The starting design was a 122-residue nanobody modelled against a bacterial HicB family antitoxin from a type II toxin-antitoxin system. It sat across the target's strands and adjoining loops, with all three CDRs reaching toward neighbouring helical residues.

Target sequence: MRNHDGSEGAKYTAVFERDESGAWNVHVPEVPGCRTYGRNLAQARRRLREALSLFIDDAEGVEVREDVRLPREARRAVRRSAEARRKADRSGEDARAATMNAVRELVEFGLGVRDAGELLGLSFQRVSQLAGTK

Starting nanobody: QVQLVESGGGLVQAGASLRLSCAASGSGASSDDGKMGWYRQAPGKQRELVAAIFLDGDEANYADSVKGRFTISRDRAKNMVYLQMNSLKPEDTAVYYCNFVTPGRGGIRESWGQGTQVTVSS

In silico complex, binder last:
């Protein structure tokens, strides 16, 4: 199930802004008065959940979308990095699955692990490991 | 409530050094999860950050104009924060304010001192 906008179930938004002291200020626009800061994003995030508990009963459980304010080029770079990593992960999963299938087929054909390794660009130790693992 | 008193300002010649002190007192002054800083305001200009220090890790940040010349530090036992100002320039002339910010479940709490004048003559 996929949503195409920022309305996909998150009721709250945490807006993080870095100030000149290096602090990450964070507030929740939907909850006036819910604001804090941290010296890094992790600390700011944790403190925001604590602050939110003064306003809502299940502050640790609610879905909060994060809006980390960055200059346009920095935001684009982060986005491009994330997409590239997702693409690499998907390709790696596909390659792993295809490799395991190839080992199975080569073993069923009767090839030894050294010949199978040569065809797949793997060490014979790795082929042996894949052929013996479920 | 945290109360802040600055001291150590004065009139000095360009190239000299000064050390500013900020004494924190009152409820919350011993907090280790806050942030203390020095800001300055020259006549006709907006207040600007000079240096800040996070009390839970001693990380310090500086304005570009003072890097390498100024050092912020603290004495935890005395609830004091210092600004060592070396190689002072006429451009450093301003009222210097100490600032204490604490994160709280009920919101951020911020305190300011009354300021101390630093004048650097050419």

Numbering is sequential along each chain, not by an antibody scheme. The target's Tyr37 lay at the centre, surrounded by the binder's Lys35, Phe54, Val101, Pro103 and Ile108. On one side, the binder's Leu49, Ala52 and Asn61 met the target loop around Ser21. On the other, its Asp56 formed salt bridges with the target's Arg39 and Arg47.

None of these binders was made or tested; structures and outcomes alike are predictions. Each mutant was built on, and compared with, the best design so far, called the baseline.

## Mutant 1: F54Y/R105A

F54Y/R105A scored below the starting design and was dropped. Phe54 in CDR2 had rested against the target's Gly22, Ala23, Tyr37 and Arg39, and Arg105 in CDR3 against the target's Leu54. The mutant could not be placed reliably, so its contacts were unknown. The added hydroxyl may have fitted poorly, but the shortening of Arg105 could also have contributed.

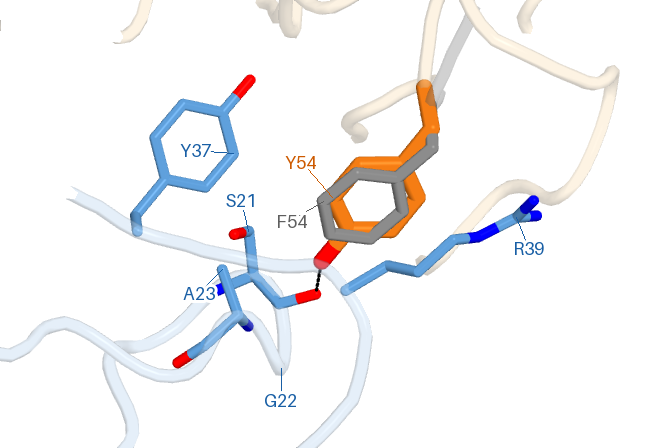
F54Y beside target residues Ser21, Gly22, Ala23, Tyr37 and Arg39, with the old side chain gray, the new one orange and the target's residues blue. Dashes in these pictures mark polar contacts in a single prediction; the text goes by what most predictions agree on, which may be fewer bonds.

## Mutant 2: G57N/G107T

G57N/G107T was predicted to be helpful and became the baseline. In CDR2, Gly57 had made no lasting contact, whereas Asn57 lay against the target's Arg39. In CDR3, Thr107 grazed the target's Arg35, as the glycine had, and also its Gly33. Some packing by the binder's Asn61 and Arg105 was lost. The new contact with Arg39 may have outweighed that, or replacing glycines may have steadied the loops.

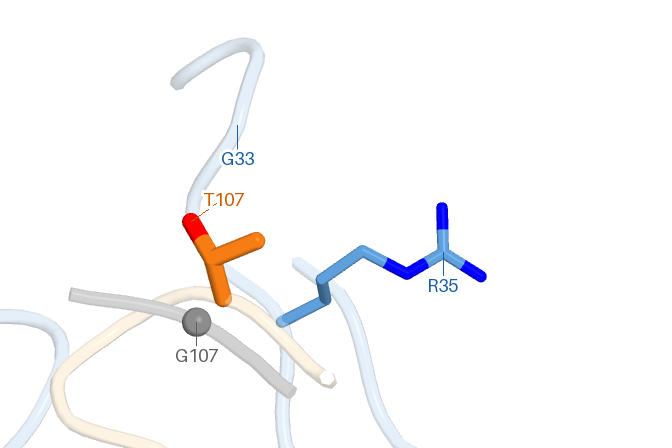
G107T with the target's Gly33 and Arg35.

## Mutant 3: F54L/T102L

F54L/T102L was computed to be strongly unfavorable and was discarded. The binder's Phe54 had lain on the target's Ala23, Tyr37 and Arg39, while Thr102 in CDR3 had only brushed that tyrosine. No dependable pose emerged. Leucine is hydrophobic but lacks a flat aromatic face, so loss of the ring seemed the likelier cause, though the mutations were not separated.

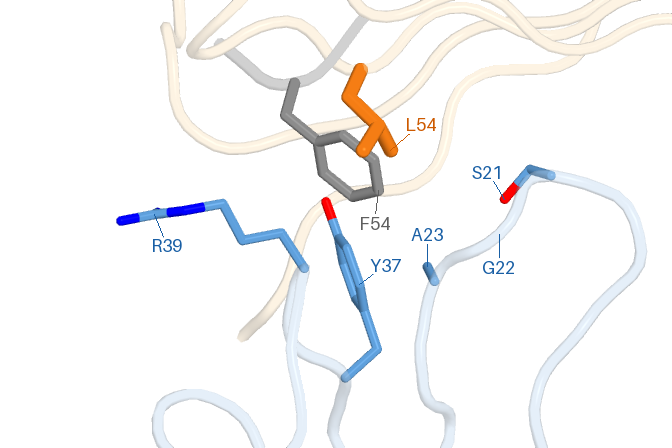
F54L among target residues including Ala23, Tyr37 and Arg39.

## Mutant 4: G28L/A60T

G28L/A60T was predicted to be harmless but no improvement, and the baseline stayed. Neither position 28 in CDR1 nor position 60 in CDR2 held a steady contact with the target, before or after. The binder's Asn61 regained its packing against the target's Ser21, without evident benefit.

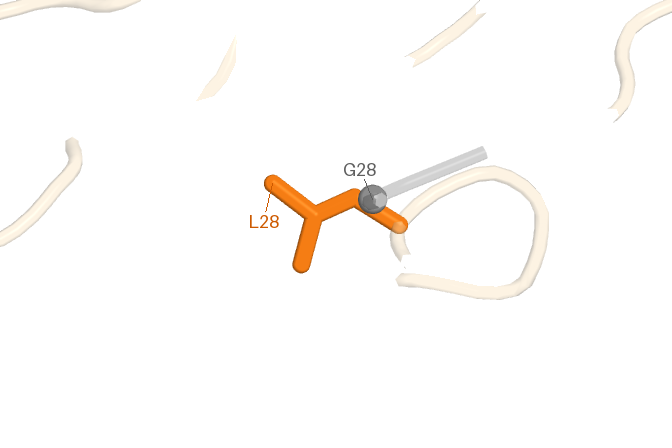
G28L, with no target residue near enough to be drawn.

## Mutant 5: N57W/N61V

The CDR2 pair N57W/N61V scored below the baseline and was not kept. Trp57 still leaned on the target's Arg39. Val61 touched the target's Ser21, but its side chain could not replace the hydrogen bond from Asn61 to that residue's backbone. The binder's Lys35, Ala52 and Asp56 also lost packing, suggesting that the bulky indole, the missing hydrogen bond or both had disturbed the fit.

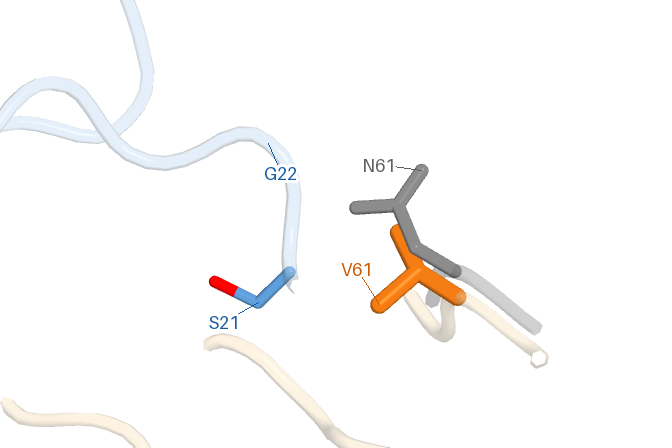
N61V next to the target's Ser21 and Gly22.

## Mutant 6: F54D/R105L

F54D/R105L was predicted to be very harmful and was rejected. The binder's Arg105 had only skimmed the target's Leu54, whereas its Phe54 had been seated against the target's Ala23, Tyr37 and Arg39. An aspartate might in principle pair with that arginine, but the mutant had no trustworthy pose. A small charged group was probably a poor substitute for a broad nonpolar ring.

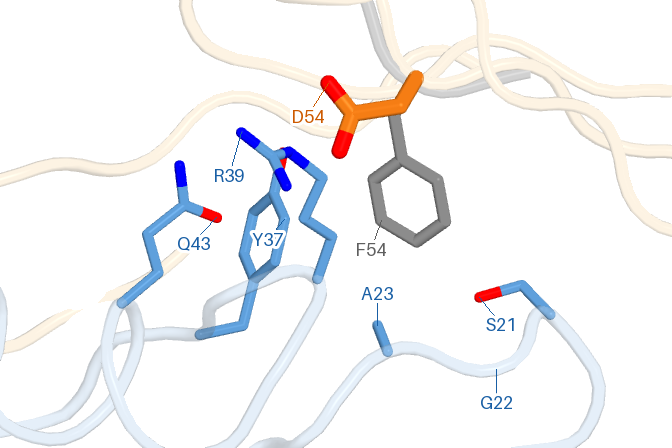
F54D, laid onto the earlier design's pose, with target residues including Ala23, Tyr37, Arg39 and Gln43.

## Mutant 7: F54V/E59S/I108F

F54V/E59S/I108F scored far below the baseline, which stood. Besides removing the ring at binder position 54, it changed Glu59, at the fringe of the target's Arg39, and Ile108 in CDR3, which had packed against the target's Thr36 and Tyr37. Its placement was too uncertain to interpret. Shrinking one side chain beside Tyr37 while enlarging another may have spoiled the matching surface.

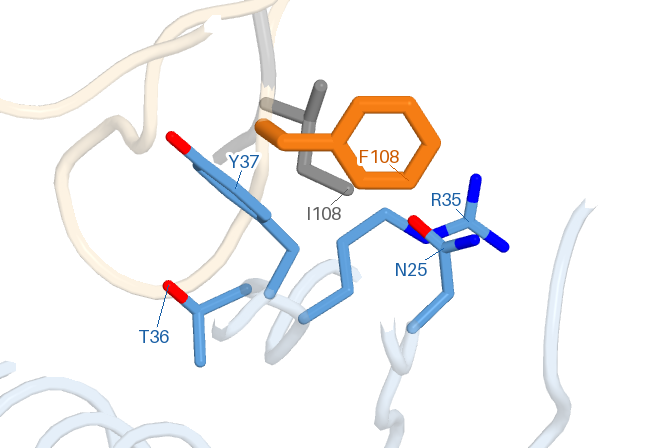
I108F with the target's Asn25, Arg35, Thr36 and Tyr37.

## Mutant 8: T102V/R109L

T102V/R109L, both in CDR3, was computed to be favorable and was carried forward. Val102, like the threonine, only grazed the target's Tyr37, and position 109 made no steady contact in either form. Elsewhere, hydrogen bonds appeared from the backbone of the binder's Gly34 to Tyr37, and from its Thr107 to the backbone of the target's Gly33. The effect was presumably indirect, perhaps through the shape of the loop.

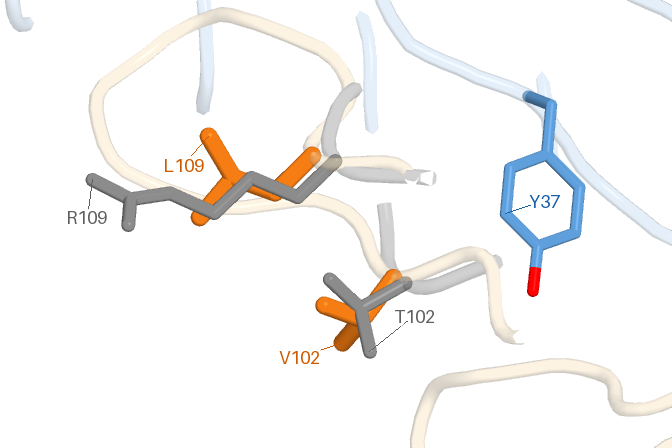
T102V and R109L with the target's Tyr37.

## Mutant 9: V101R/G104F

V101R/G104F scored above the baseline and replaced it. Val101 in CDR3 had simply packed against the target's Tyr37. Arg101 made a backbone hydrogen bond to that tyrosine and reached further, forming a salt bridge with the target's Asp19 and a hydrogen bond with its Asn25. These gains plausibly outweighed the nearby like charge of the target's Arg35. Phe104, like the glycine, found no steady partner, though an effect on the loop could not be excluded.

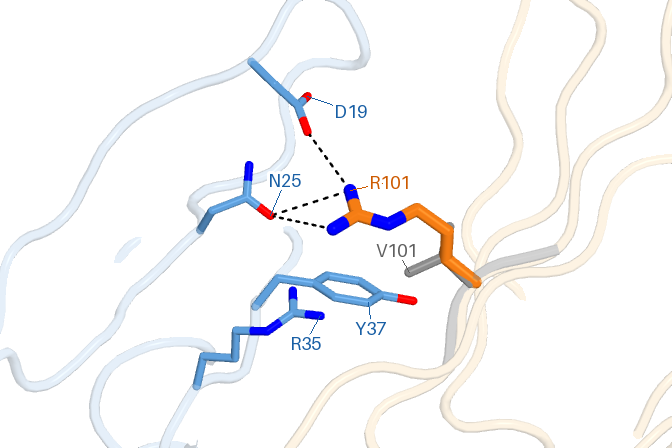
V101R among the target's Asp19, Asn25, Arg35 and Tyr37.

## Mutant 10: K35F/F104D

K35F/F104D was computed to be about neutral and was not adopted. In CDR1, Phe35 gave up the lysine's salt bridge to the target's Asp19 and hydrogen bond to its Ser21, but kept the packing and the backbone hydrogen bond to the target's Tyr37. The binder's Arg101 now bonded to Ser21 and no longer lay close to the target's Arg35, which may have compensated. Binder position 104 remained out of contact.

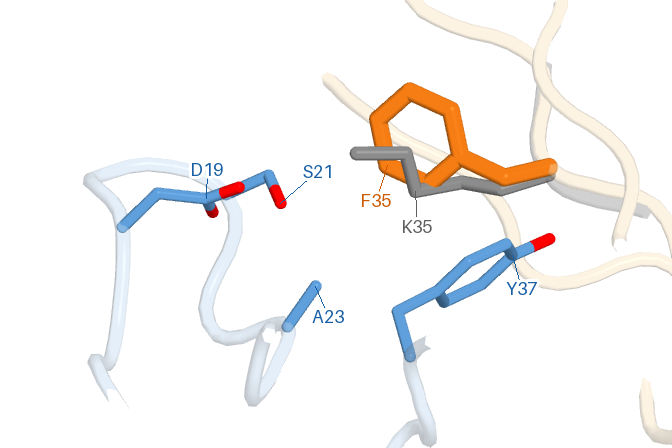
K35F with the target's Asp19, Ser21, Ala23 and Tyr37.

## Mutant 11: F54L/D56T/G106V

F54L/D56T/G106V was predicted to be severely harmful and went no further. All three binder positions had been engaged: Phe54 in its usual seat, Asp56 with the target's Arg39 and Gln43, and Gly106 in a backbone-to-backbone hydrogen bond with the target's Arg35. No reliable complex was obtained. Losing the ring, the charge or the glycine's flexibility could each have mattered.

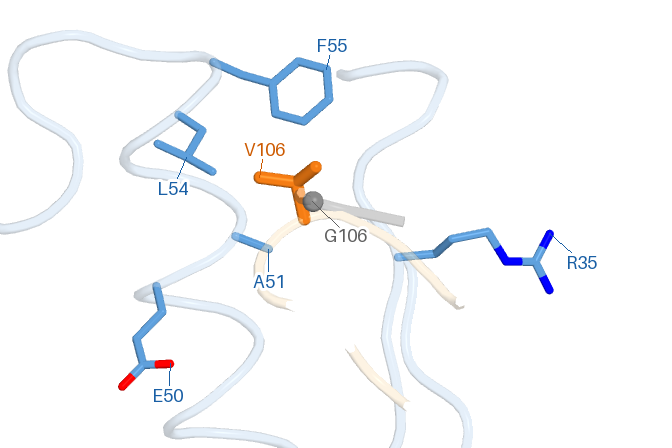
G106V with the target's Arg35, Glu50, Ala51, Leu54 and Phe55.

## Mutant 12: N57Y/P103I

N57Y/P103I was computed to be unfavorable, leaving the baseline unchanged. Both positions kept their target partners, Arg39 for Tyr57, and Tyr37 and Arg47 for Ile103. The losses appeared in CDR1, where Asp33 and Lys35 no longer made backbone hydrogen bonds to Tyr37, and Lys35 lost its salt bridge to the target's Asp19. Extra bulk, or the removal of proline's rigidity, may have shifted the binder.

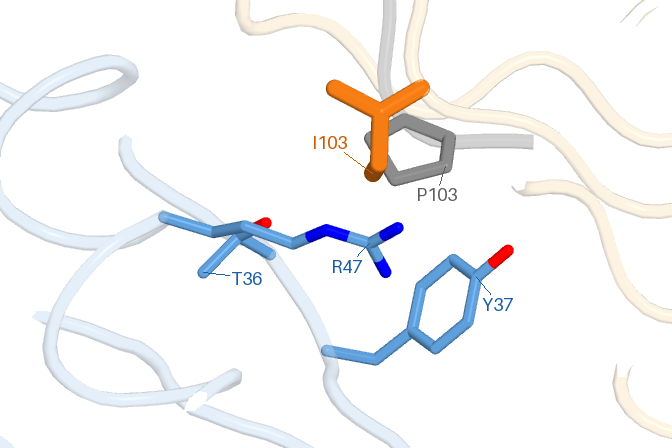
P103I beside the target's Thr36, Tyr37 and Arg47.

## Mutant 13: G106S/T107S

G106S/T107S scored below the baseline and was set aside. Both CDR3 residues kept their backbone pairing with the target's Arg35, and Ser106 added packing against the target's helical Ala51 and Phe55. However, Ser107 lacked the threonine's additional hydrogen bond to Arg35, and the binder's Asp33 and Phe54 lost interactions with the target's Tyr37. The extra contact with the helix apparently did not repay these losses.

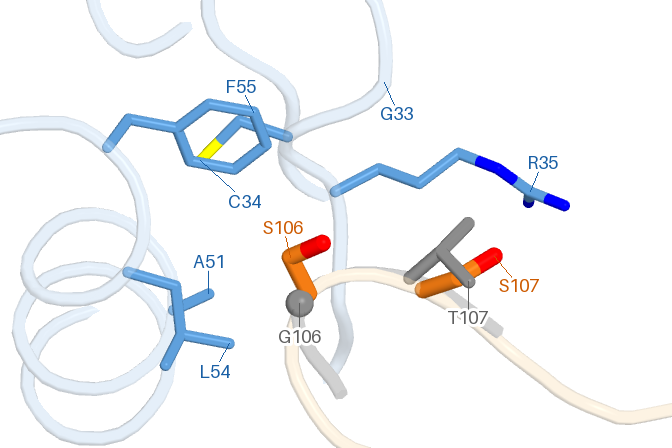
G106S and T107S with the target's Gly33, Cys34, Arg35, Ala51, Leu54 and Phe55.

## Mutant 14: N57G/G106S/T107S

N57G/G106S/T107S was predicted to be harmful and was not retained. Returning binder position 57 to glycine removed its contact with the target's Arg39. Ser106 again reached the target helix, but Ser107 lost the threonine's hydrogen bonds to the target's Arg35, and the binder's Lys35 lost its salt bridge. Since the serines had been unfavorable without N57G, this said little about the worth of Asn57 itself.

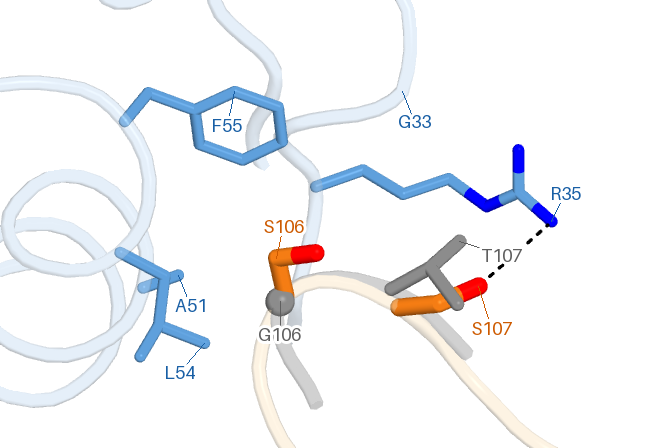
G106S and T107S near the target's Gly33, Arg35, Ala51, Leu54 and Phe55.

## Mutant 15: K35L/R105Y/G106Q

K35L/R105Y/G106Q was computed to be unfavorable, so the baseline held. The binder's Leu35 kept the lysine's contacts with the target's Tyr37 but not those with its Asp19 and Ser21. In CDR3, Tyr105 settled on the target's Leu54, and Gln106 covered the target's Ala51, Leu54 and Phe55 while keeping its backbone bond. Once more, added contact with the helix brought no net gain, perhaps because the loop was better served by glycine at 106.

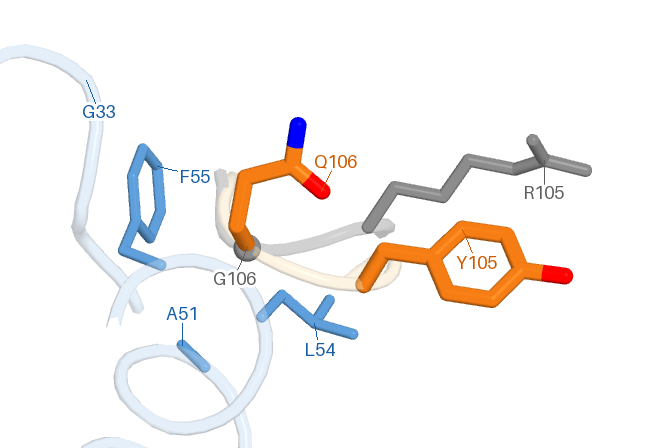
G106Q and R105Y with the target's Gly33, Ala51, Leu54 and Phe55.

## Mutant 16: G28L/K35L/D58G

G28L/K35L/D58G was predicted to be helpful and became the baseline. Binder positions 28 and 58 had no steady contact before or after. Leu35 retained the packing and backbone hydrogen bond with the target's Tyr37, while the binder's Arg101, already paired with the target's Asp19, took over the hydrogen bond to its Ser21. The lysine may therefore have been redundant, and its charge unwelcome near Arg101.

The contacts did not fully explain the gain, since the binder's Phe54 lost its packing on Tyr37, and its Asp56 lost packing on the target's Arg39 and the hydrogen bond to Gln43. The result did suggest that the CDR3 mutations had been the trouble in mutant 15.

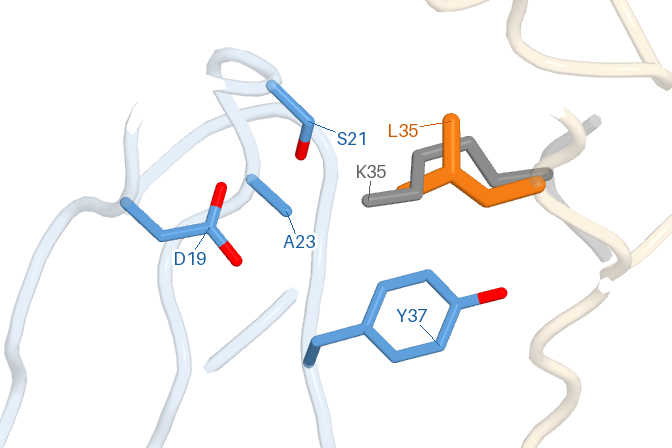
K35L with the target's Asp19, Ser21, Ala23 and Tyr37.

## Mutant 17: A52V/D56H

A52V/D56H, in CDR2, scored below the baseline and was dropped. Val52 touched the target's Ser21 as the alanine had, but His56 only brushed the target's Arg39, where the aspartate had formed a salt bridge. The binder's Asn57 and Asn61 also lost packing. The missing negative charge was the simplest explanation, although crowding by the valine remained possible.

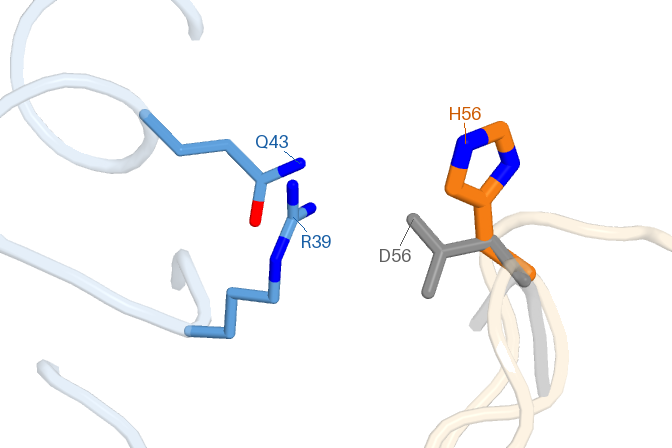
D56H beside the target's Arg39 and Gln43.

## The final design

Mutant 16 was the best design overall, scoring far above the start with a confidently predicted interface. It carried G28L/K35L/G57N/D58G/V101R/T102V/G104F/G107T/R109L.

Final sequence: QVQLVESGGGLVQAGASLRLSCAASGSLASSDDGLMGWYRQAPGKQRELVAAIFLDNGEANYADSVKGRFTISRDRAKNMVYLQMNSLKPEDTAVYYCNFRVPFRGTILESWGQGTQVTVSS

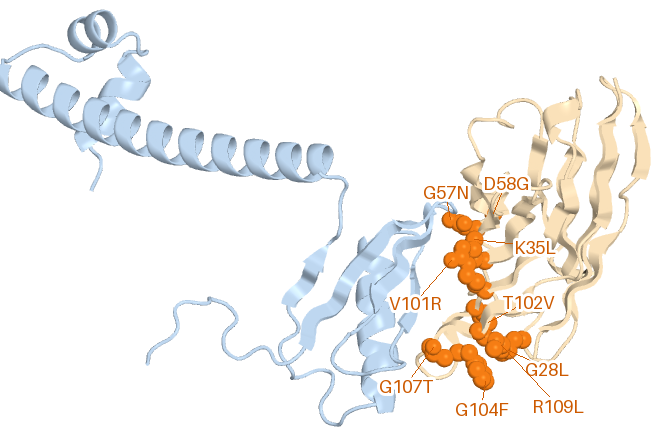
The whole final complex, with the target pale blue, the binder pale orange and the side chains that differ from the start as orange spheres.

## What the predictions favored

Because mutations always came in groups, preferences at single positions are inferences. The predictions favored a binder that enclosed the target's Tyr37 with nonpolar side chains, here Leu35, Pro103 and Ile108, and offered it backbone hydrogen bonds from positions 33, 35 and 101. Around that centre they favored complementary charges: the binder's Arg101 for the target's Asp19, and its Asp56 and Asp33 for the target's Arg39 and Arg47, respectively. With Arg101 present, binder position 35 did not need a charge.

In CDR2, the preferred arrangement placed Phe54 against the target's Ala23 and Arg39, with a modest Asn57 beside that arginine. The target's Ser21 loop was met by the binder's Leu49, a small Ala52 and a hydrogen-bonding Asn61. In CDR3, Gly106 paired with the backbone of the target's Arg35, and Thr107 supplied a hydroxyl for a neighbouring hydrogen bond.

The clearest thing to avoid was replacing the binder's Phe54, since every mutant that did so, even with tyrosine, lost a credible pose. The predictions also went against binders with large aromatics at 57, without the acid at 56, or with a side chain at 106, even when it added contact with the target helix.